# Shaping an antibody against ribosomal protein uL23

The target, bacterial large ribosomal subunit protein uL23: MAQHLRTPQDVVEKFWFTERTNMLQEDEGRYAFKVDLRANKAQIKNAIESIFKVKVDNVRVMNVPGKIRRVRVRAGSTPHWKKAIVKLKPGYTIEF

The starting antibody Fv: VH: EVQLVESGGGLVKPGGSLRLSCAASGFTFSEYRMHWVRQTPEKRLEWVATISGKGKATYFPDSVKGRFTISRDNAKNSLYLQMNSLRAEDTAVYYCARLDYDEEDNDIVGLAVWGQGTTVTVSS VL: DIVMTQTPLSLSVTPGQPASISCKSSQRPILPWISRLLNWYLQKPGQSPQLLIYYVSNRASGVPDRFSGSGSGTDFTLKISRVEAEDVGVYYCMQLRLSSATFGGGTKVEIK

Predicted starting complex, target first:
Amino acid sequence: MAQHLRTPQDVVEKFWFTERTNMLQEDEGRYAFKVDLRANKAQIKNAIESIFKVKVDNVRVMNVPGKIRRVRVRAGSTPHWKKAIVKLKPGYTIEF
Amino acid sequence: EVQLVESGGGLVKPGGSLRLSCAASGFTFSEYRMHWVRQTPEKRLEWVATISGKGKATYFPDSVKGRFTISRDNAKNSLYLQMNSLRAEDTAVYYCARLDYDEEDNDIVGLAVWGQGTTVTVSS
Amino acid sequence: DIVMTQTPLSLSVTPGQPASISCKSSQRPILPWISRLLNWYLQKPGQSPQLLIYYVSNRASGVPDRFSGSGSGTDFTLKISRVEAEDVGVYYCMQLRLSSATFGGGTKVEIK
């Protein structure tokens, strides 16, 4: 059961915001998000529609591996996370 | 070096119009959202306008919506603010600013690069 | 409408002493991470605003570690552990929203 994903806010962690994703918004009407690793496409669609009051056309998901970091002489990595690319139906935007 | 330079400020009567410019250099201008922020004589900072990298989306607060327009010419690395129906309360120093990103964490940094400002005075 | 309220409106600080500035939001954003899009700016006399802190607590490039930010929800704080003469100016908090930005009213910091 997805009890850990009780609210839309549990699914959508933040915008994934870079120079490239900024261009995706304008070129393709696509928005990037960091989402919970356990979230599936349907949960992401429903969460985005609920939070932003928009209609979603499609969702792509991809797992992003953690980055390797060195702190002093030790190695570590950032956690894995899931990136969602959300395309909105025509006439909808998410303002930022 | 990244630079933003505003120009076009001046004295204008209420109801008048003025067009501000912001010349950008040292970065790929079209990849960045750009903003206008004004500072009133009371030293309050107020967001005035936002434009997306290709200029397709624009945003304004209610205080200026319908009177101000924001545009950009990416071939000339230039940002513009057209101000119409000016009022005394629009008197301010107008800054252009670039929205920066933290590429390492894919986060928004905020308005990290500012120009020197250009002064607009709306007075009889 | 969101209002960002800063206190105090002004501070007079003896050099080497700490300073603390509060910033409070009138509303909590629907998404918790949006509330953390909270920045601090310093405007030194005769200069444009410069970014000090972003995302509540991250120091911008070149900002000394005597500056620190903290907070959550609607309550945020900027601390200067030892005020120096170069720290004089007006400090602003700013909350970035999805399509807008809101600044606090400013806090003037002076050396006495």

The site on uL23 centres on a strand and loop running from E13 to T18, including the aromatic F15, W16 and F17. An acidic helix follows, presenting E19, N22, M23, Q25, E26 and D27 to the heavy chain. The light chain meets F15, the Q9, I51 and F52 patch, and the terminal E95 and F96.

Numbering is sequential along each chain, and residues without a chain name belong to the target. Every structure and binding outcome here comes from computation, not experiment.

## The aromatic stretch and its surroundings

Heavy-chain G53 hydrogen-bonds to E26 through its backbone, while heavy-chain N106 rests against W16 and T18 and pairs with the F17 backbone. Should heavy-chain G53V with N106D be avoided?

Not necessarily; the pair is predicted to be neutral, and the parent sequence, the best so far, stays. Valine adds contact with N22 and M23, while aspartate loses the F17 bond. A gain and a loss may cancel.

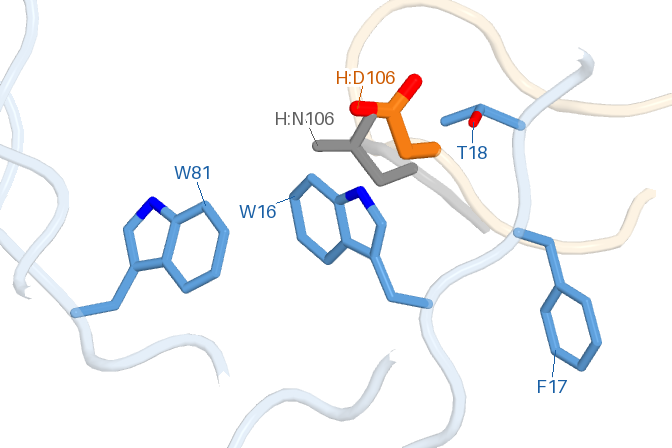
Heavy-chain N106D beside W16, F17 and T18, with the old side chain gray, the new one orange and target residues blue. Only one of the repeated predictions is pictured each time, with dashes for its possible hydrogen bonds; only those that persist from model to model count as bonds in the text.

Next to heavy-chain N106, heavy-chain I108 lies against F17, and light-chain I30 grazes Q9. What is the effect of heavy-chain N106G and I108S with light-chain I30Q?

Favourable: predicted binding improves greatly, and this becomes the parent sequence. Glycine keeps the F17 bond and adds a backbone bond to K14, serine still meets F17, and glutamine settles against Q9. Heavy-chain E103 gains contacts with T18 and E19, although a bond to K67 and a salt bridge to R69 go. Glycine's flexibility may help CDR-H3 fit, but no single replacement can take the credit.

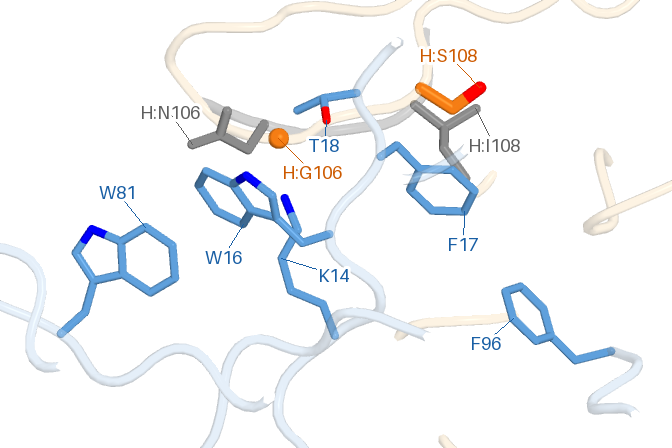
Heavy-chain N106G and I108S near K14, W16, F17 and T18.

Heavy-chain G106 now bonds to K14 and F17, and light-chain Q30 touches Q9. Which binds more tightly, the parent sequence or a variant with heavy-chain G106N and light-chain Q30L?

The parent sequence is predicted to, and is kept. Leucine reaches I51 as well as Q9, but asparagine makes neither backbone bond, and heavy-chain E103 loses its new contacts. This hints that the glycine helps position the wider loop.

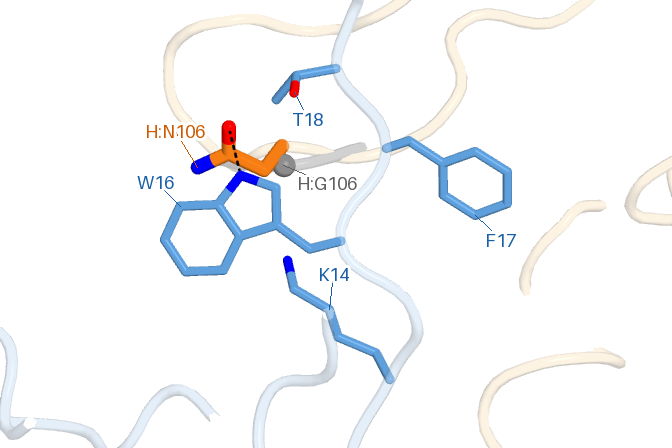
Heavy-chain G106N among K14, W16, F17 and T18.

## The target's C-terminal end

Light-chain W33 covers E13 to F15 and F96, bonding to the V12 and E13 backbone. Light-chain L98 touches F15 and pairs with the F96 backbone, and heavy-chain G53 bonds to E26. Should light-chain W33I and L98F with heavy-chain G53P be avoided?

Yes, predicted binding drops, so the variant is discarded. Isoleucine touches only K14 and F15, phenylalanine spreads to F17, Q25 and Y31, and proline meets N22 and M23. All three positions lose their hydrogen bonds, which the new packing apparently cannot repay. Isoleucine lacks tryptophan's ring NH, and proline has no backbone NH.

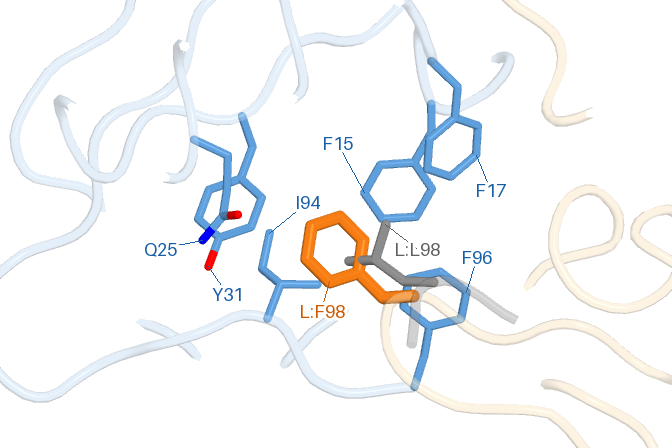
Light-chain L98F among F15, F17, Q25, Y31 and F96.

Light-chain R97 leans on F96. How does light-chain R97K affect binding?

Modelled binding is essentially unaltered, and the parent sequence stands. Lysine also leans on F96, suggesting that either long, positive side chain serves.

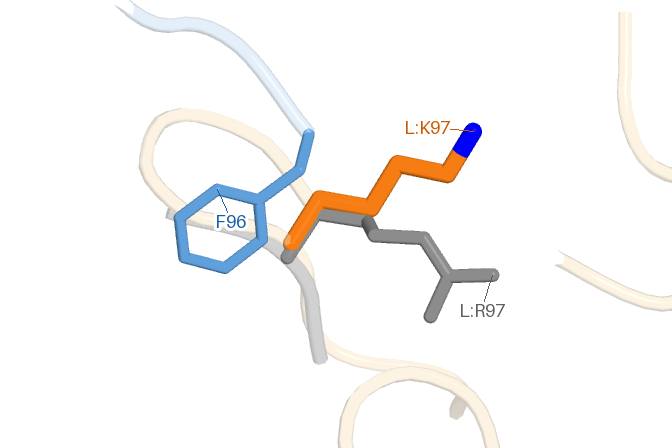
Light-chain R97K beside F96.

## The acidic helix and the loop before it

Heavy-chain G53 offers the helix only its backbone bond to E26. Which binds more tightly, the heavy-chain G53L variant or the parent sequence?

The variant does, by prediction, and it becomes the parent sequence. Leucine keeps the bond and lies against N22 and M23, while contacts around E19 rearrange. Added nonpolar contact probably explains the gain. Valine and proline reach the same residues, but their accompanying replacements obscure their own effects.

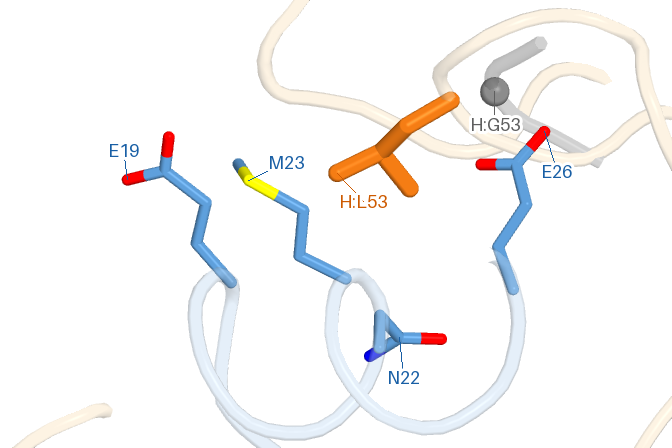
Heavy-chain G53L near E19, N22, M23 and E26.

Heavy-chain L99 has no consistent partner on the target, and heavy-chain D107 forms a salt bridge with K14. Should heavy-chain L99N with D107I be avoided?

No, the pair boosts predicted binding and is carried forward. Asparagine and heavy-chain R33 both come against F17, while isoleucine only brushes K14 and F17. Closer enclosure of the F17 ring may outweigh the lost salt bridge, though the two replacements cannot be judged separately.

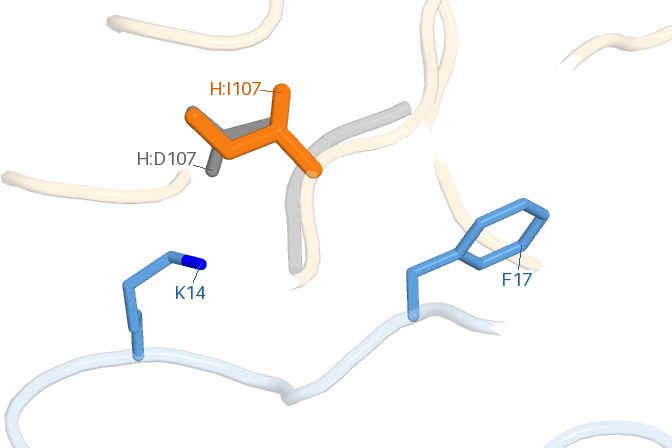
Heavy-chain D107I beside K14 and F17.

The backbone of heavy-chain G55 bonds to E26. Heavy-chain E103 touches T18 and bonds to the E19 backbone, close to that residue's like charge. What is the effect of heavy-chain G55N with E103S?

Unfavourable: computed binding suffers badly, and neither is kept. Serine removes the charge conflict and bonds to E19, but asparagine loses the E26 bond, and heavy-chain R33 leaves F17. The CDR-H2 turn may need glycine's backbone freedom, although either replacement could be responsible.

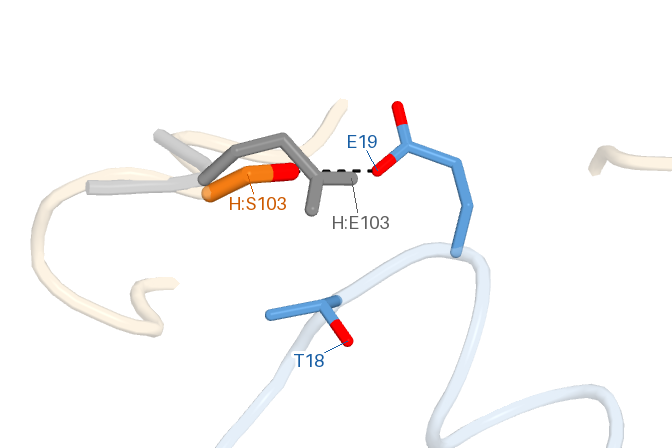
Heavy-chain E103S beside T18 and E19.

Heavy-chain G106 bonds to K14 and F17, heavy-chain S108 touches F17, and light-chain Q30 now just skims Q9 and I51. Which binds more tightly, the parent sequence or a variant with heavy-chain G106D and S108F plus light-chain Q30I?

The parent sequence does, by a wide predicted margin, and it stays. Phenylalanine meets F17 and isoleucine meets Q9 and I51, but aspartate loses both backbone bonds and the antibody shifts on the target. Extra bulk in CDR-H3 may be displacing it.

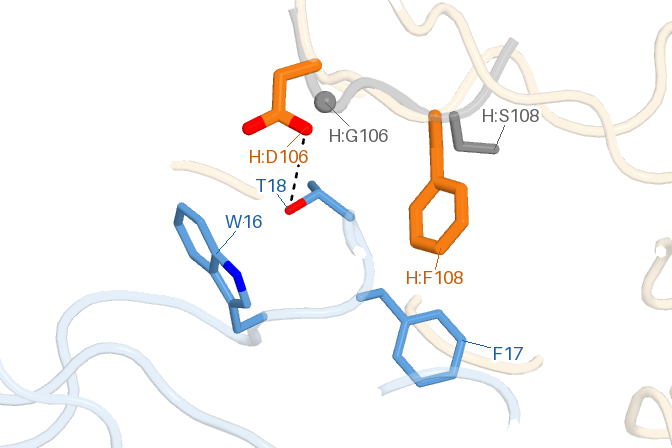
Heavy-chain G106D and S108F near W16, F17 and T18, with the old binder laid onto the new pose.

## Hydrogen bonds at E26 and K14

Heavy-chain S52 sits against E26 and hydrogen-bonds to it. Heavy-chain E104 grazes W16 and K67, and the backbone of heavy-chain D105 bonds to K14. Should the combination of heavy-chain S52H, E104T and D105F be avoided?

Yes, predicted binding falls sharply, and the variant is dropped. Histidine touches Q25 and E26 without serine's bond, threonine grazes W16, and phenylalanine keeps the K14 bond. Heavy-chain R33 and N99 both leave F17, perhaps because the larger histidine disturbs the fit nearby.

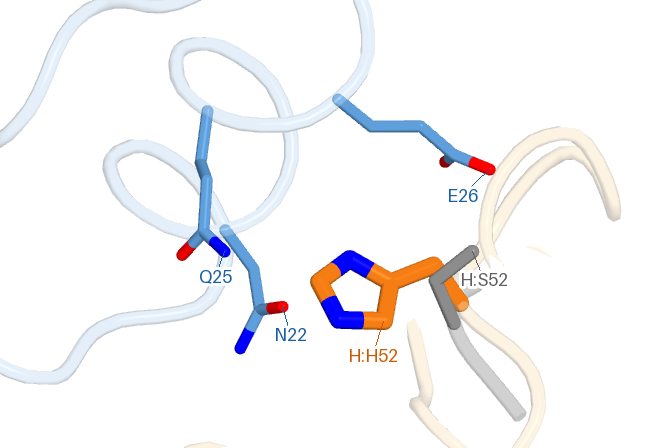
Heavy-chain S52H near N22, Q25 and E26.

Heavy-chain D105 holds K14 through its backbone. What does heavy-chain D105N alone do to binding?

It is neutral in the prediction, so aspartate stays. Asparagine makes the same bond, suggesting that the negative charge matters little here.

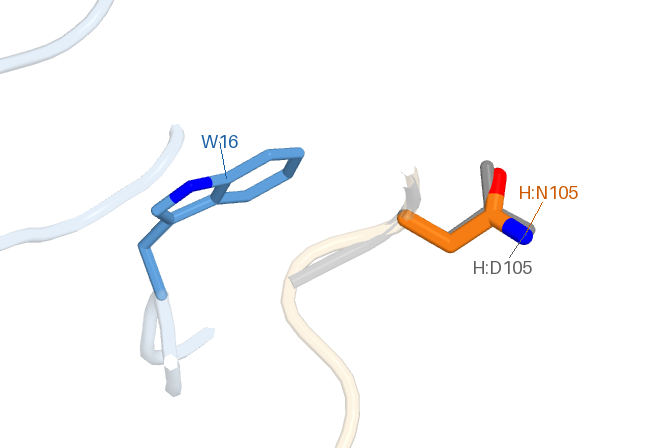
Heavy-chain D105N beside W16.

Heavy-chain L53 covers N22 and M23, heavy-chain G106 bonds to K14 and F17, and light-chain Q30 skims Q9 and I51. Which binds more tightly, the parent sequence or a variant restoring starting residues through heavy-chain L53G and G106N and light-chain Q30I?

The parent sequence is expected to bind far more tightly and is retained. Glycine gives up the helix packing, and isoleucine rests on Q9. Asparagine keeps the F17 bond and adds one to W16, but loses K14. The drop fits the earlier results at both heavy-chain positions.

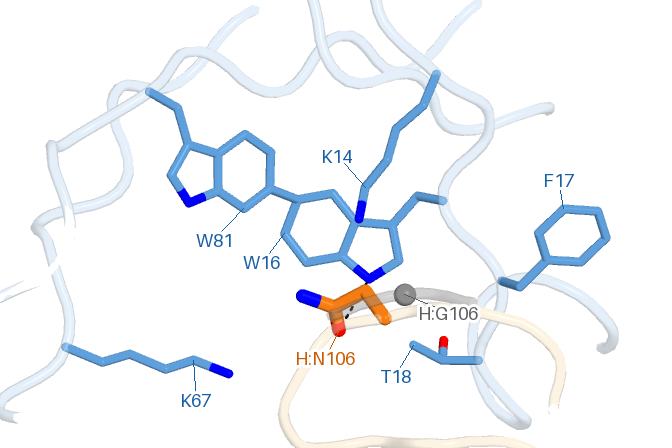
Heavy-chain G106N among K14, W16, F17 and T18.

Heavy-chain S52 meets E26 with a small, hydrogen-bonding side chain. Should heavy-chain S52N be avoided?

Yes, modelled binding drops steeply, and serine stays. Asparagine still touches and bonds to E26, so that contact does not explain the loss. Heavy-chain R33 and N99 leave F17, however, and heavy-chain L53 leaves N22. Even modest extra bulk here seems to unsettle neighbouring contacts.

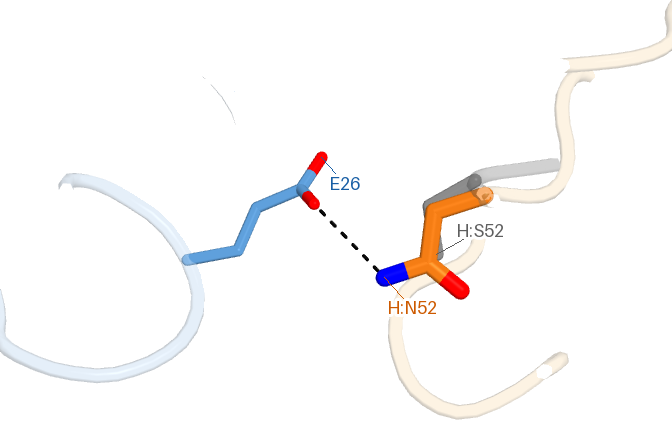
Heavy-chain S52N beside E26, with the old binder laid onto the new pose.

While heavy-chain S52 holds E26, light-chain S99 touches E95 and bonds to the F96 backbone. How does heavy-chain S52Y with light-chain S99Y affect binding?

Predicted binding suffers, and the parent sequence remains. The heavy-chain tyrosine bonds to Q25 instead of E26, and the light-chain tyrosine loses the F96 bonds. Heavy-chain R33 and N99 again leave F17. Either ring may be too large for its place.

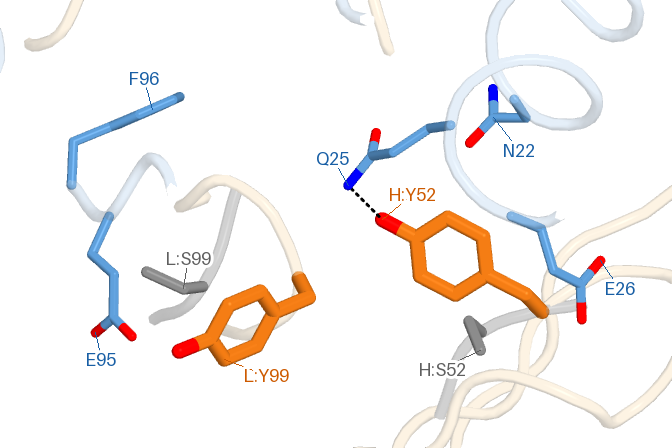
Heavy-chain S52Y and light-chain S99Y near Q25, E26, E95 and F96.

## Around F17

Heavy-chain R33 touches F17 and bonds to N22, heavy-chain E103 engages T18 and the E19 backbone, and heavy-chain G106 bonds to K14 and F17. Which binds more tightly, the parent sequence or a variant with heavy-chain R33S, E103Q and G106Y?

The parent sequence is predicted to bind much better and is kept. Serine makes no lasting contact, glutamine bonds to E19 but leaves T18, and tyrosine trades the backbone bonds for contacts with W16 and K67. A looser hold on F17 is a plausible shared cause.

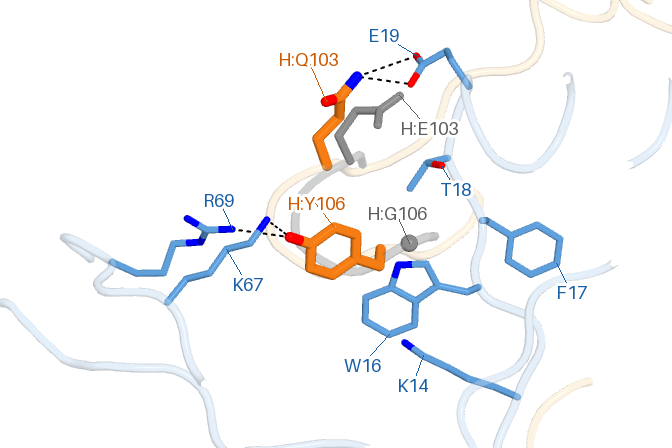
Heavy-chain G106Y and E103Q near W16, F17, T18, E19 and K67.

## The whole interface

The best design overall: VH: EVQLVESGGGLVKPGGSLRLSCAASGFTFSEYRMHWVRQTPEKRLEWVATISLKGKATYFPDSVKGRFTISRDNAKNSLYLQMNSLRAEDTAVYYCARNDYDEEDGISVGLAVWGQGTTVTVSS VL: DIVMTQTPLSLSVTPGQPASISCKSSQRPQLPWISRLLNWYLQKPGQSPQLLIYYVSNRASGVPDRFSGSGSGTDFTLKISRVEAEDVGVYYCMQLRLSSATFGGGTKVEIK

It carries heavy-chain G53L, L99N, N106G, D107I and I108S, plus light-chain I30Q. Its interface is modelled with confidence, and it is predicted to bind far better than the start.

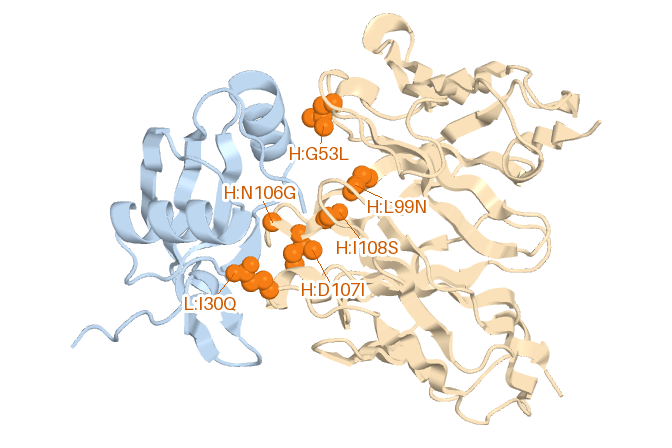
The final complex, with the target pale blue, the binder pale orange and side chains that differ from the start as orange spheres.

At the acidic helix, the predictions favour a hydrophobic leucine at heavy-chain 53 over N22 and M23, small heavy-chain S52 and G55 at E26, and positive heavy-chain K54 and K56 opposite D27. Along the aromatic stretch, they favour glycine at heavy-chain 106 for backbone bonding, with heavy-chain R33, N99, Y101 and S108 surrounding F17. Around F15 and F96, the best model relies on the aromatic light-chain W33, aliphatic light-chain L98 and small light-chain S99.

The predictions tolerate conservative changes at heavy-chain 105 and light-chain 97. They argue against enlarging heavy-chain 52 or 106, and against trading backbone hydrogen bonds for bulk. The preferences at heavy-chain 52 and 53 are the best supported, because single replacements isolate them; the others rest on combined replacements or on modelled contacts alone.